# Designing a minibinder against a D-Ala-D-Ala carboxypeptidase family metallohydrolase

The target is a D-Ala-D-Ala carboxypeptidase family metallohydrolase from Flavobacteriaceae.

Target sequence: MTQRPIDLSVFDSPDLPGSGSCMDRQLIFMLQQLEARTGYPIFQWINSGARSASHNKKVGGVSSSSHKIPTCKAVDIKAQTTFIRNHLVSVARDVGFKRIGVGRTFVHLDTDEMKSQYVAWGYPSGTPAEVNPFV

Starting binder: MSPEDRELLERALAAAREYIEEKGGDVSLNRVMLYLVRRGGLKVAIEEELFKEFLRRAEEIKREVRRRR

All structures and effects on binding described here are computed predictions, not measurements.

## Around the target's Phe83

Variant 1. In the starting binder, Val37 rests against the target's Phe83, and Phe51 against the target's Thr81 and Phe83. What do the replacements V37W and F51V do?

Result: Predicted binding is reduced, and the binder cannot be placed reliably. Tryptophan may crowd the target's Phe83, or valine may leave a gap where a ring was. The starting binder remains the working design.

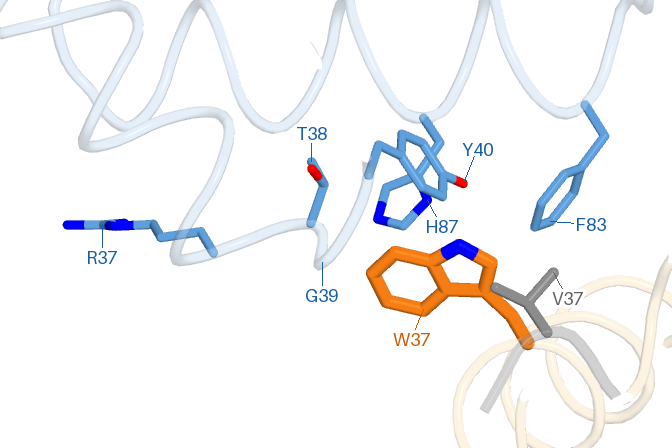
V37W overlaid on the earlier pose near the target's Tyr40, Phe83 and His87, with the old side chain gray, the new one orange and target residues blue. In every panel, a dashed line is a polar contact in that particular model; a bond that most other predictions lack is treated as absent in the text.

Variant 2. The binder's Glu47, in a loop, only grazes the target's Thr81, while Phe51 on helix 4 meets the target's Thr81 and Phe83. How do E47D and F51Y fare?

Result: Computed binding goes up, and this becomes the working design. Tyr51 keeps the ring contacts and adds a hydrogen bond to the backbone of the target's Phe83, while Asp47 stays peripheral. The added hydroxyl is a plausible cause, though neither replacement is tested alone.

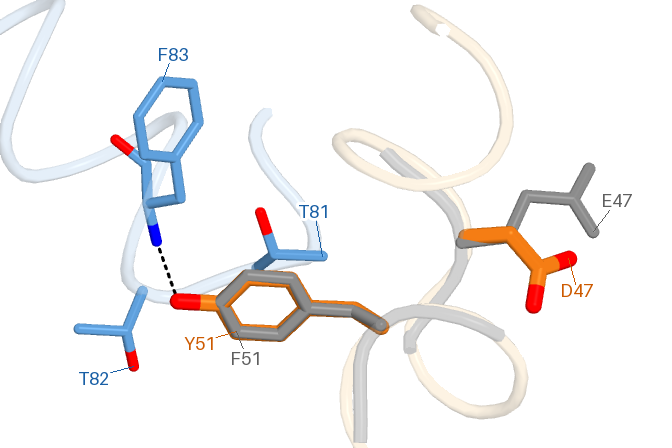
F51Y and E47D beside the target's Thr81, Thr82 and Phe83.

Variant 3. On binder helix 4, Glu48 brushes the target's Gln80 and Thr81, and Tyr51 packs and hydrogen bonds as just described. What follows from E48D with Y51F?

Result: Predicted binding is greatly reduced, with no dependable pose. Removing the hydroxyl may contribute, but the starting binder docks with phenylalanine here, so the contacts do not fully explain so large a drop.

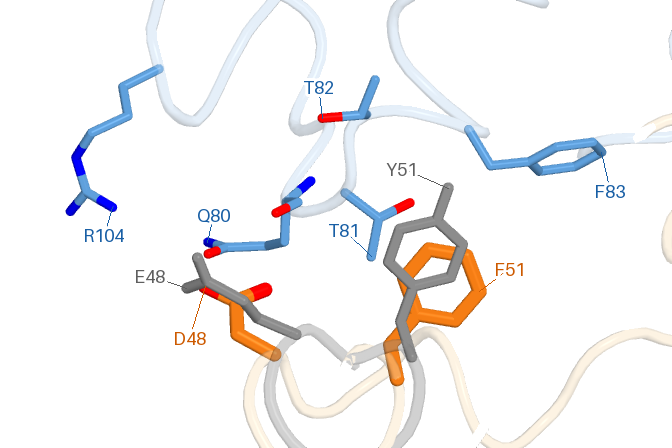
Y51F and E48D overlaid on the earlier pose, near the target's Gln80, Thr81 and Phe83.

Variant 4. Met33 and Leu34 on binder helix 2 both lie against the target's Phe83. What is the effect of M33F and L34I, which keep both positions hydrophobic?

Result: The pair is predicted to destabilize the complex severely, leaving its arrangement uncertain. Shape probably matters as well as hydrophobicity: phenylalanine is bulkier and stiffer than methionine, and isoleucine branches closer to the backbone than leucine.

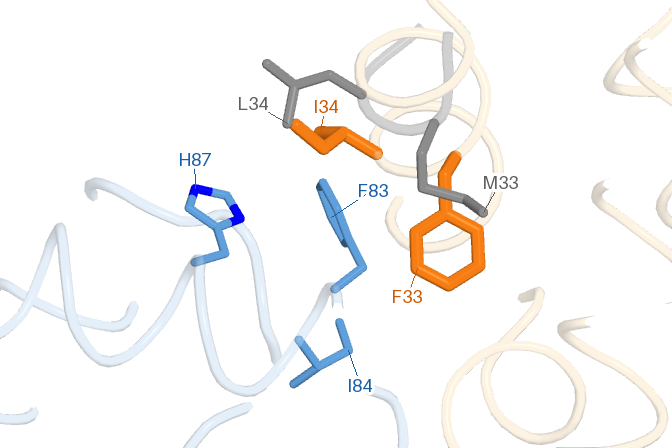
L34I and M33F beside the target's Phe83, Ile84 and His87.

## The target's Thr81 and its neighbors

Variant 5. The binder's Val37 touches the target's Phe83. On binder helix 3, Ala45 makes a backbone hydrogen bond to the target's Thr81 and meets its Phe83 and Ile84, while Ile46 covers its Trp45 and Ile84. What happens with V37I, A45R and I46E?

Result: Computed binding goes down sharply, and no clear docking position emerges. Putting charged side chains against nonpolar ones probably costs them their water without supplying a partner, though V37I may share the blame.

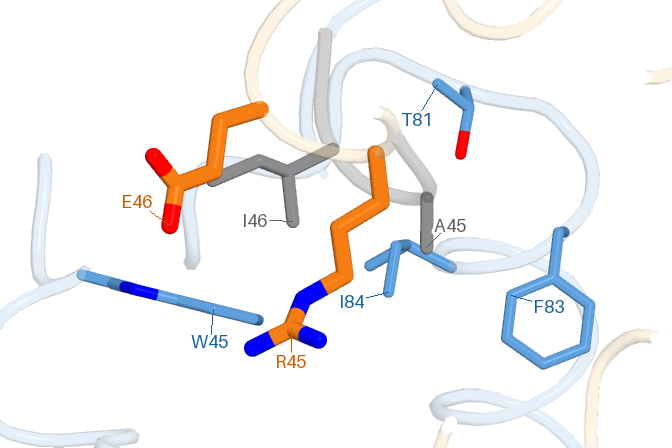
A45R and I46E overlaid on the earlier pose, with the target's Trp45, Thr81, Phe83 and Ile84.

Variant 6. Asn30 on binder helix 2 leans on the target's Phe83, and the binder's Glu48 skims the target's Gln80 and Thr81. How does adding positive charge through N30K and E48R work out?

Result: The change is expected to hurt. Lys30 hardly reaches the target's Phe83, and Arg48 keeps only a faint touch on its Gln80. Looser packing may be responsible, as may the charge reversal at position 48.

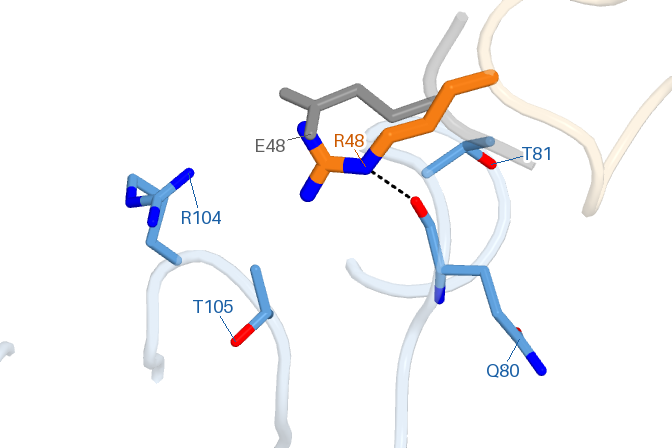
E48R near the target's Gln80, Thr81, Arg104 and Thr105.

Variant 7. The binder's Met33 sits against the target's Phe83, while its loop residue Asp47 scarcely meets the target's Thr81. What do M33A and D47T do?

Result: They are predicted to be very harmful, and the pose becomes unreliable. Alanine is probably too short to cover the target's ring as methionine does. Losing aspartate could also unsettle the loop leading into binder helix 4.

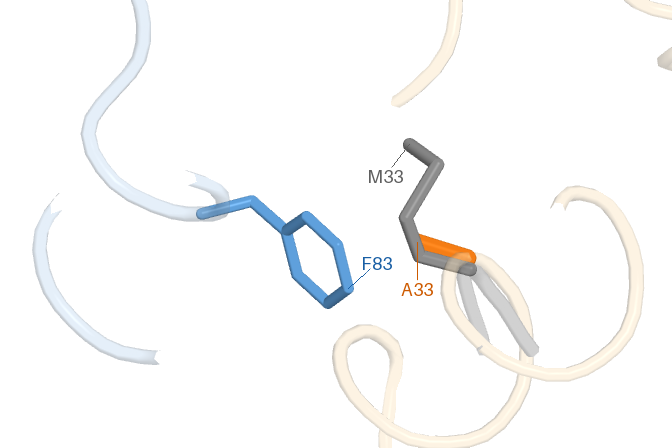
M33A overlaid on the earlier pose beside the target's Phe83.

Variant 8. The binder's Leu34 contacts the target's Phe83, and its Ala45 nestles among the target's Thr81, Phe83 and Ile84. What comes of the longer side chains in L34M and A45Q?

Result: Predicted binding is much reduced, without a trustworthy placement. Position 45 comes close enough to hydrogen bond through its backbone, so there may be little room for glutamine. The part played by L34M cannot be separated out.

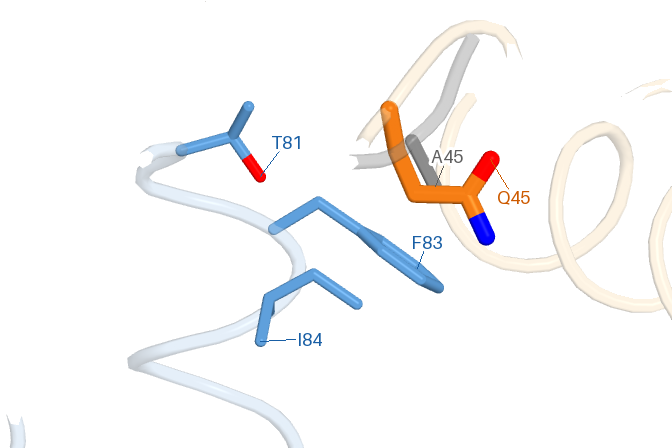
A45Q overlaid on the earlier pose, with the target's Thr81, Phe83 and Ile84.

## The target's Trp45, Ile84 and His87

Variant 9. The binder's Ile46 lies on the target's Trp45 and Ile84, and its Glu48 lightly touches the target's Gln80 and Thr81. What happens when I46A and E48D shorten both?

Result: Predicted binding is greatly improved, and this becomes the working design. Ala46 and Asp48 keep the same partners, and the binder's Arg38 gains a hydrogen bond to the backbone of the target's Arg37. The binder's Ala45 leaves the target's Ile84, and Tyr51 loses its hydrogen bond, which thus appears dispensable. Shorter side chains may let the binder settle more favorably, but neither replacement can take sole credit.

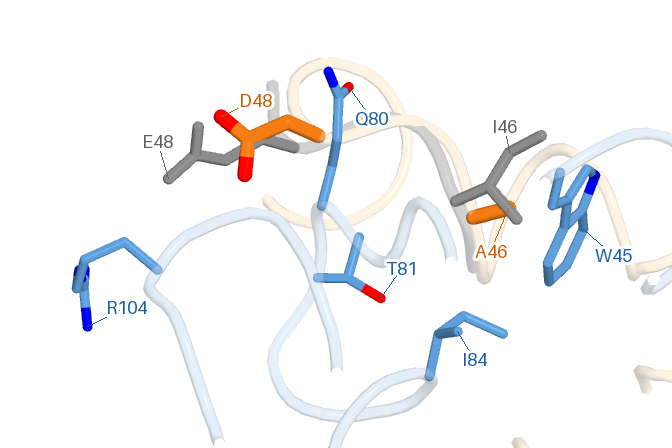
I46A and E48D with the target's Trp45, Gln80, Thr81 and Ile84.

Variant 10. The binder's Leu34 now touches both Phe83 and His87 of the target, while Lys52 on binder helix 4 has no lasting target contact. How do L34F and K52E fare?

Result: Computed binding goes down steeply, and the binder finds no convincing position. The larger ring may fit poorly in this setting, or the charge reversal may disturb the binder itself. The contacts do not settle which.

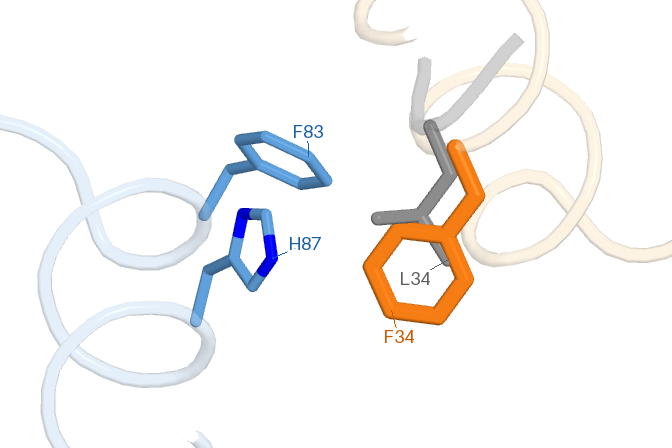
L34F overlaid on the earlier pose near the target's Phe83 and His87.

Variant 11. The binder's Met33 and Ala45 flank the target's Phe83, with Ala45 also hydrogen bonded to its Thr81. The binder's Asp48 grazes the target's Gln80 and Thr81. What is the effect of M33I, A45S and D48E?

Result: Together they are expected to hurt badly, and the docking is left in doubt. Each looks conservative, but branching at 33 or a hydroxyl at 45 could spoil a close nonpolar fit, and the longer acid at 48 may add to the cost.

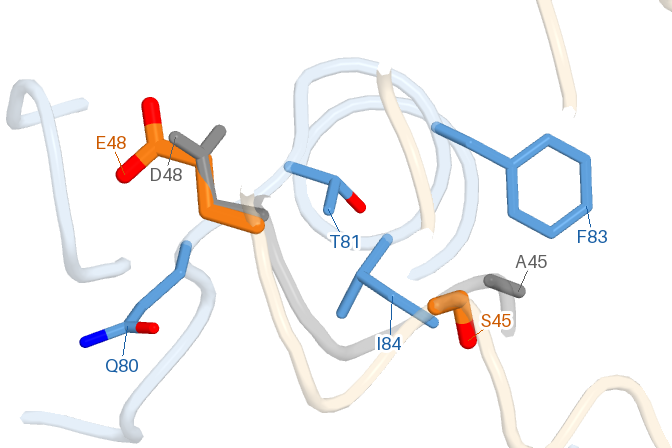
A45S and D48E overlaid on the earlier pose, with the target's Gln80, Thr81, Phe83 and Ile84.

Variant 12. The binder's Val37 and Ala45 both bring compact side chains to the target's Phe83. What if V37Y and A45F bring aromatic rings instead?

Result: The rings are predicted to destabilize the complex strongly, and no reliable pose remains. Aromatic groups can stack when there is room, but here they probably take up space that the target's ring needs.

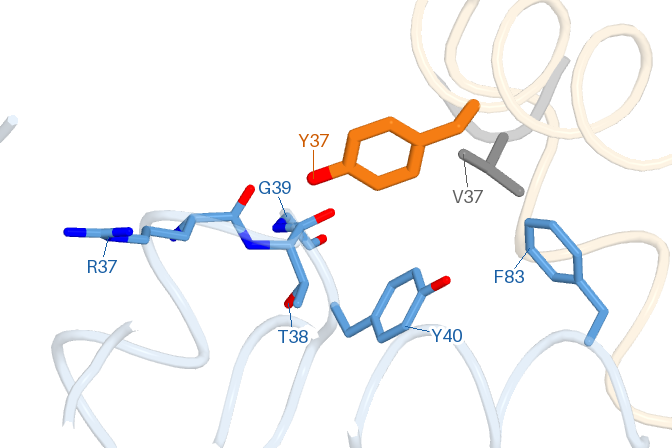
V37Y overlaid on the earlier pose near the target's Arg37, Tyr40 and Phe83.

Variant 13. The binder's Leu34 meets the target's Phe83 and His87, and its Ala46 meets the target's Trp45 and Ile84. What do L34F and A46S do together?

Result: Predicted binding is heavily reduced, and the binder's position is unresolved. Serine may bury a hydroxyl against nonpolar side chains. L34F is shared with variant 10, but it has a companion both times, so its own effect is unknown.

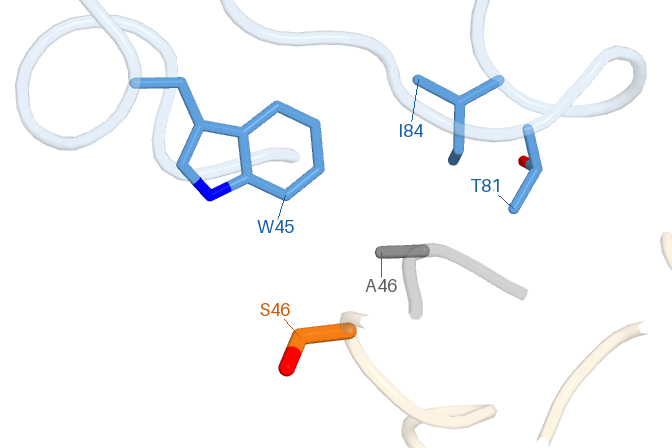
A46S overlaid on the earlier pose, with the target's Trp45, Thr81 and Ile84.

## The target's Arg37 to Trp45 stretch

Variant 14. From a binder loop, Arg38 hydrogen bonds to the backbone of the target's Arg37, while the binder's Asp48 brushes the target's Gln80 and Thr81. What follows from R38F and D48E?

Result: Computed binding goes down. Phe38 finds no steady partner, Glu48 stays marginal, and the binder's Leu34 loses touch with the target's His87. A phenylalanine side chain cannot replace arginine's hydrogen bond, which is a likely part of the loss.

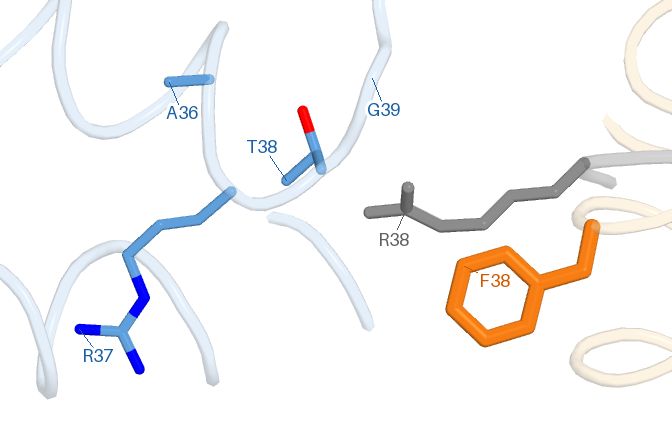
R38F beside the target's Ala36, Arg37, Thr38 and Gly39.

Variant 15. The binder's Asn30 rests on the target's Phe83, and Leu42 on binder helix 3 lies against the target's Tyr40 and Trp45. How do N30M and L42K work out?

Result: The pair is predicted to be harmful, and the binder shifts. Met30 reaches the target's Phe83, Asn86 and His87, and Asp48 hydrogen bonds to its Thr82. However, Lys42 disengages, Ala46 leaves the target's Trp45, and the hydrogen bonds from the binder's Arg38 and Ala45 disappear. Lysine probably suits this aromatic patch poorly, and the new contacts do not seem to compensate.

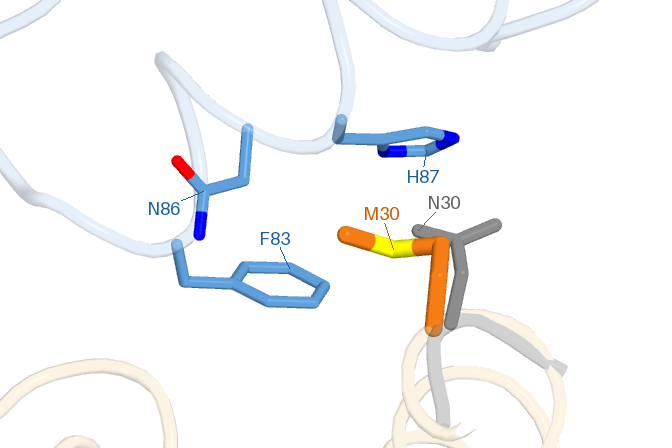
N30M near the target's Phe83, Asn86 and His87, with the old binder overlaid on the new pose.

## The target's Phe83 and His87 face and its surroundings

Variant 16. Tyr19 on binder helix 1 has no steady target contact. The binder's Leu34 touches the target's Phe83 and His87, and its Asp48 skims the target's Gln80 and Thr81. What happens with Y19L, L34F and D48P?

Result: Predicted binding is improved, and all three enter the working design. Phe34 keeps leucine's partners, and Pro48 settles against the target's Gln80. The ring may cover the target's helix more fully, and proline may steady the start of binder helix 4. Y19L could act within the binder's fold. Given variants 10 and 13, how a design with Phe34 fares seems to depend on the accompanying replacements.

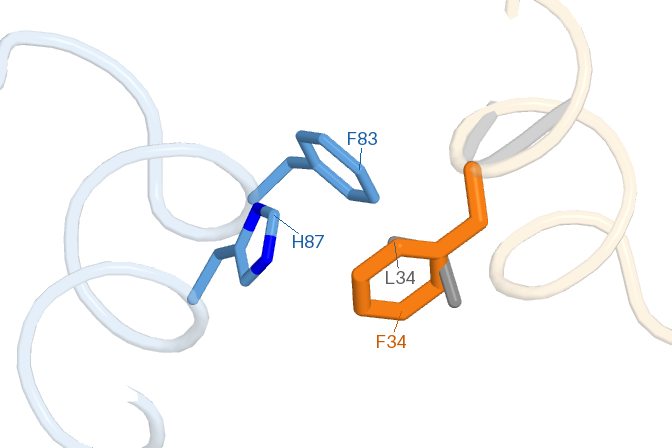
L34F beside the target's Phe83 and His87.

Variant 17. Asn30 and Val37 on binder helix 2 both contact the target's Phe83. What is the effect of the more hydrophobic pair N30M and V37I?

Result: Computed binding goes down by a wide margin. Both new residues still meet the target's Phe83, but the binder's Arg38 loses its hydrogen bond to the target's Arg37 backbone. Extra bulk may nudge the adjoining binder loop away. That bond also vanishes in variant 15, which shares N30M, so V37I cannot be singled out.

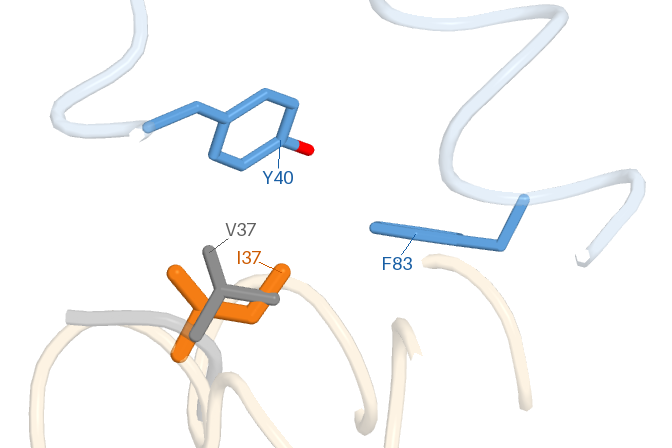
V37I near the target's Tyr40 and Phe83.

Variant 18. The binder's Phe34 covers the target's Phe83 and His87. Its Leu42 meets the target's Tyr40, Pro41 and Trp45, and its Tyr51 the target's Thr81 and Phe83. How do F34W, L42K and Y51F fare?

Result: The combination is expected to hurt greatly, with no well-defined complex. As in variant 15, lysine probably gives up useful hydrophobic packing. The larger ring at 34 and the missing hydroxyl at 51 may also contribute.

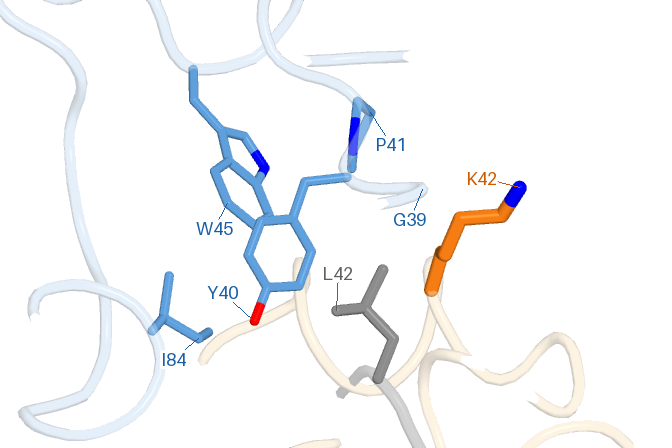
L42K with the target's Tyr40, Pro41, Trp45 and Ile84.

Variant 19. The binder's Phe34 lies on the target's Phe83 and His87, and its Ala46 on the target's Trp45 and Ile84. What do F34K and A46D do?

Result: They are predicted to destabilize the complex drastically, and the binder cannot be positioned with confidence. Both put a charge where a nonpolar side chain meets the target, and burying either is likely to be costly.

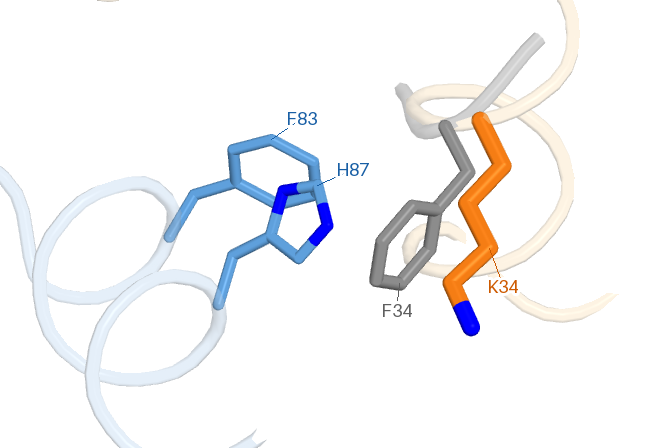
F34K overlaid on the earlier pose beside the target's Phe83 and His87.

## The whole interface

The best design is variant 16, whose predicted binding is greatly improved over the start. It carries Y19L, L34F, I46A, E47D, E48P and F51Y.

Final binder: MSPEDRELLERALAAARELIEEKGGDVSLNRVMFYLVRRGGLKVAADPELYKEFLRRAEEIKREVRRRR

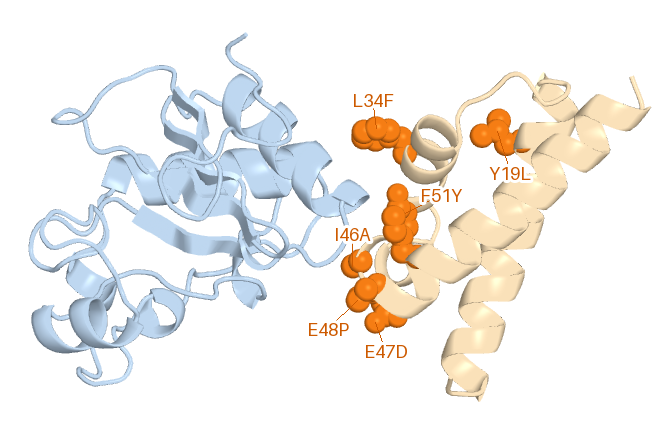
The final complex, with the target pale blue, the binder pale orange and side chains that differ from the start as orange spheres.

The predictions favor a close-fitting cradle for the target's Phe83, built from the binder's Asn30, Met33, Phe34, Val37, Ala45 and Tyr51. Position 37 does best with compact valine, and position 45 with alanine, whose backbone hydrogen bonds to the target's Thr81. Flexible methionine is preferred at 33 and tyrosine at 51. Position 34 takes leucine or, with suitable accompanying replacements, phenylalanine, either of which can also reach the target's His87.

Beside this cradle, the predictions favor nonpolar cover for the target's Trp45. It comes from the binder's Leu42, which also meets the target's Tyr40 and Pro41, and from a small Ala46, which also meets its Ile84. At the edges, they favor binder Arg38 for its hydrogen bond to the target's Arg37 backbone, and binder Pro48 against the target's Gln80.

They disfavor designs with charges at binder positions 34, 42, 45 or 46, serine at 45 or 46, extra bulk at 30, 37 or 45, or a reshaped side chain at 33. Because every variant combines replacements, these preferences are inferences from the overall pattern.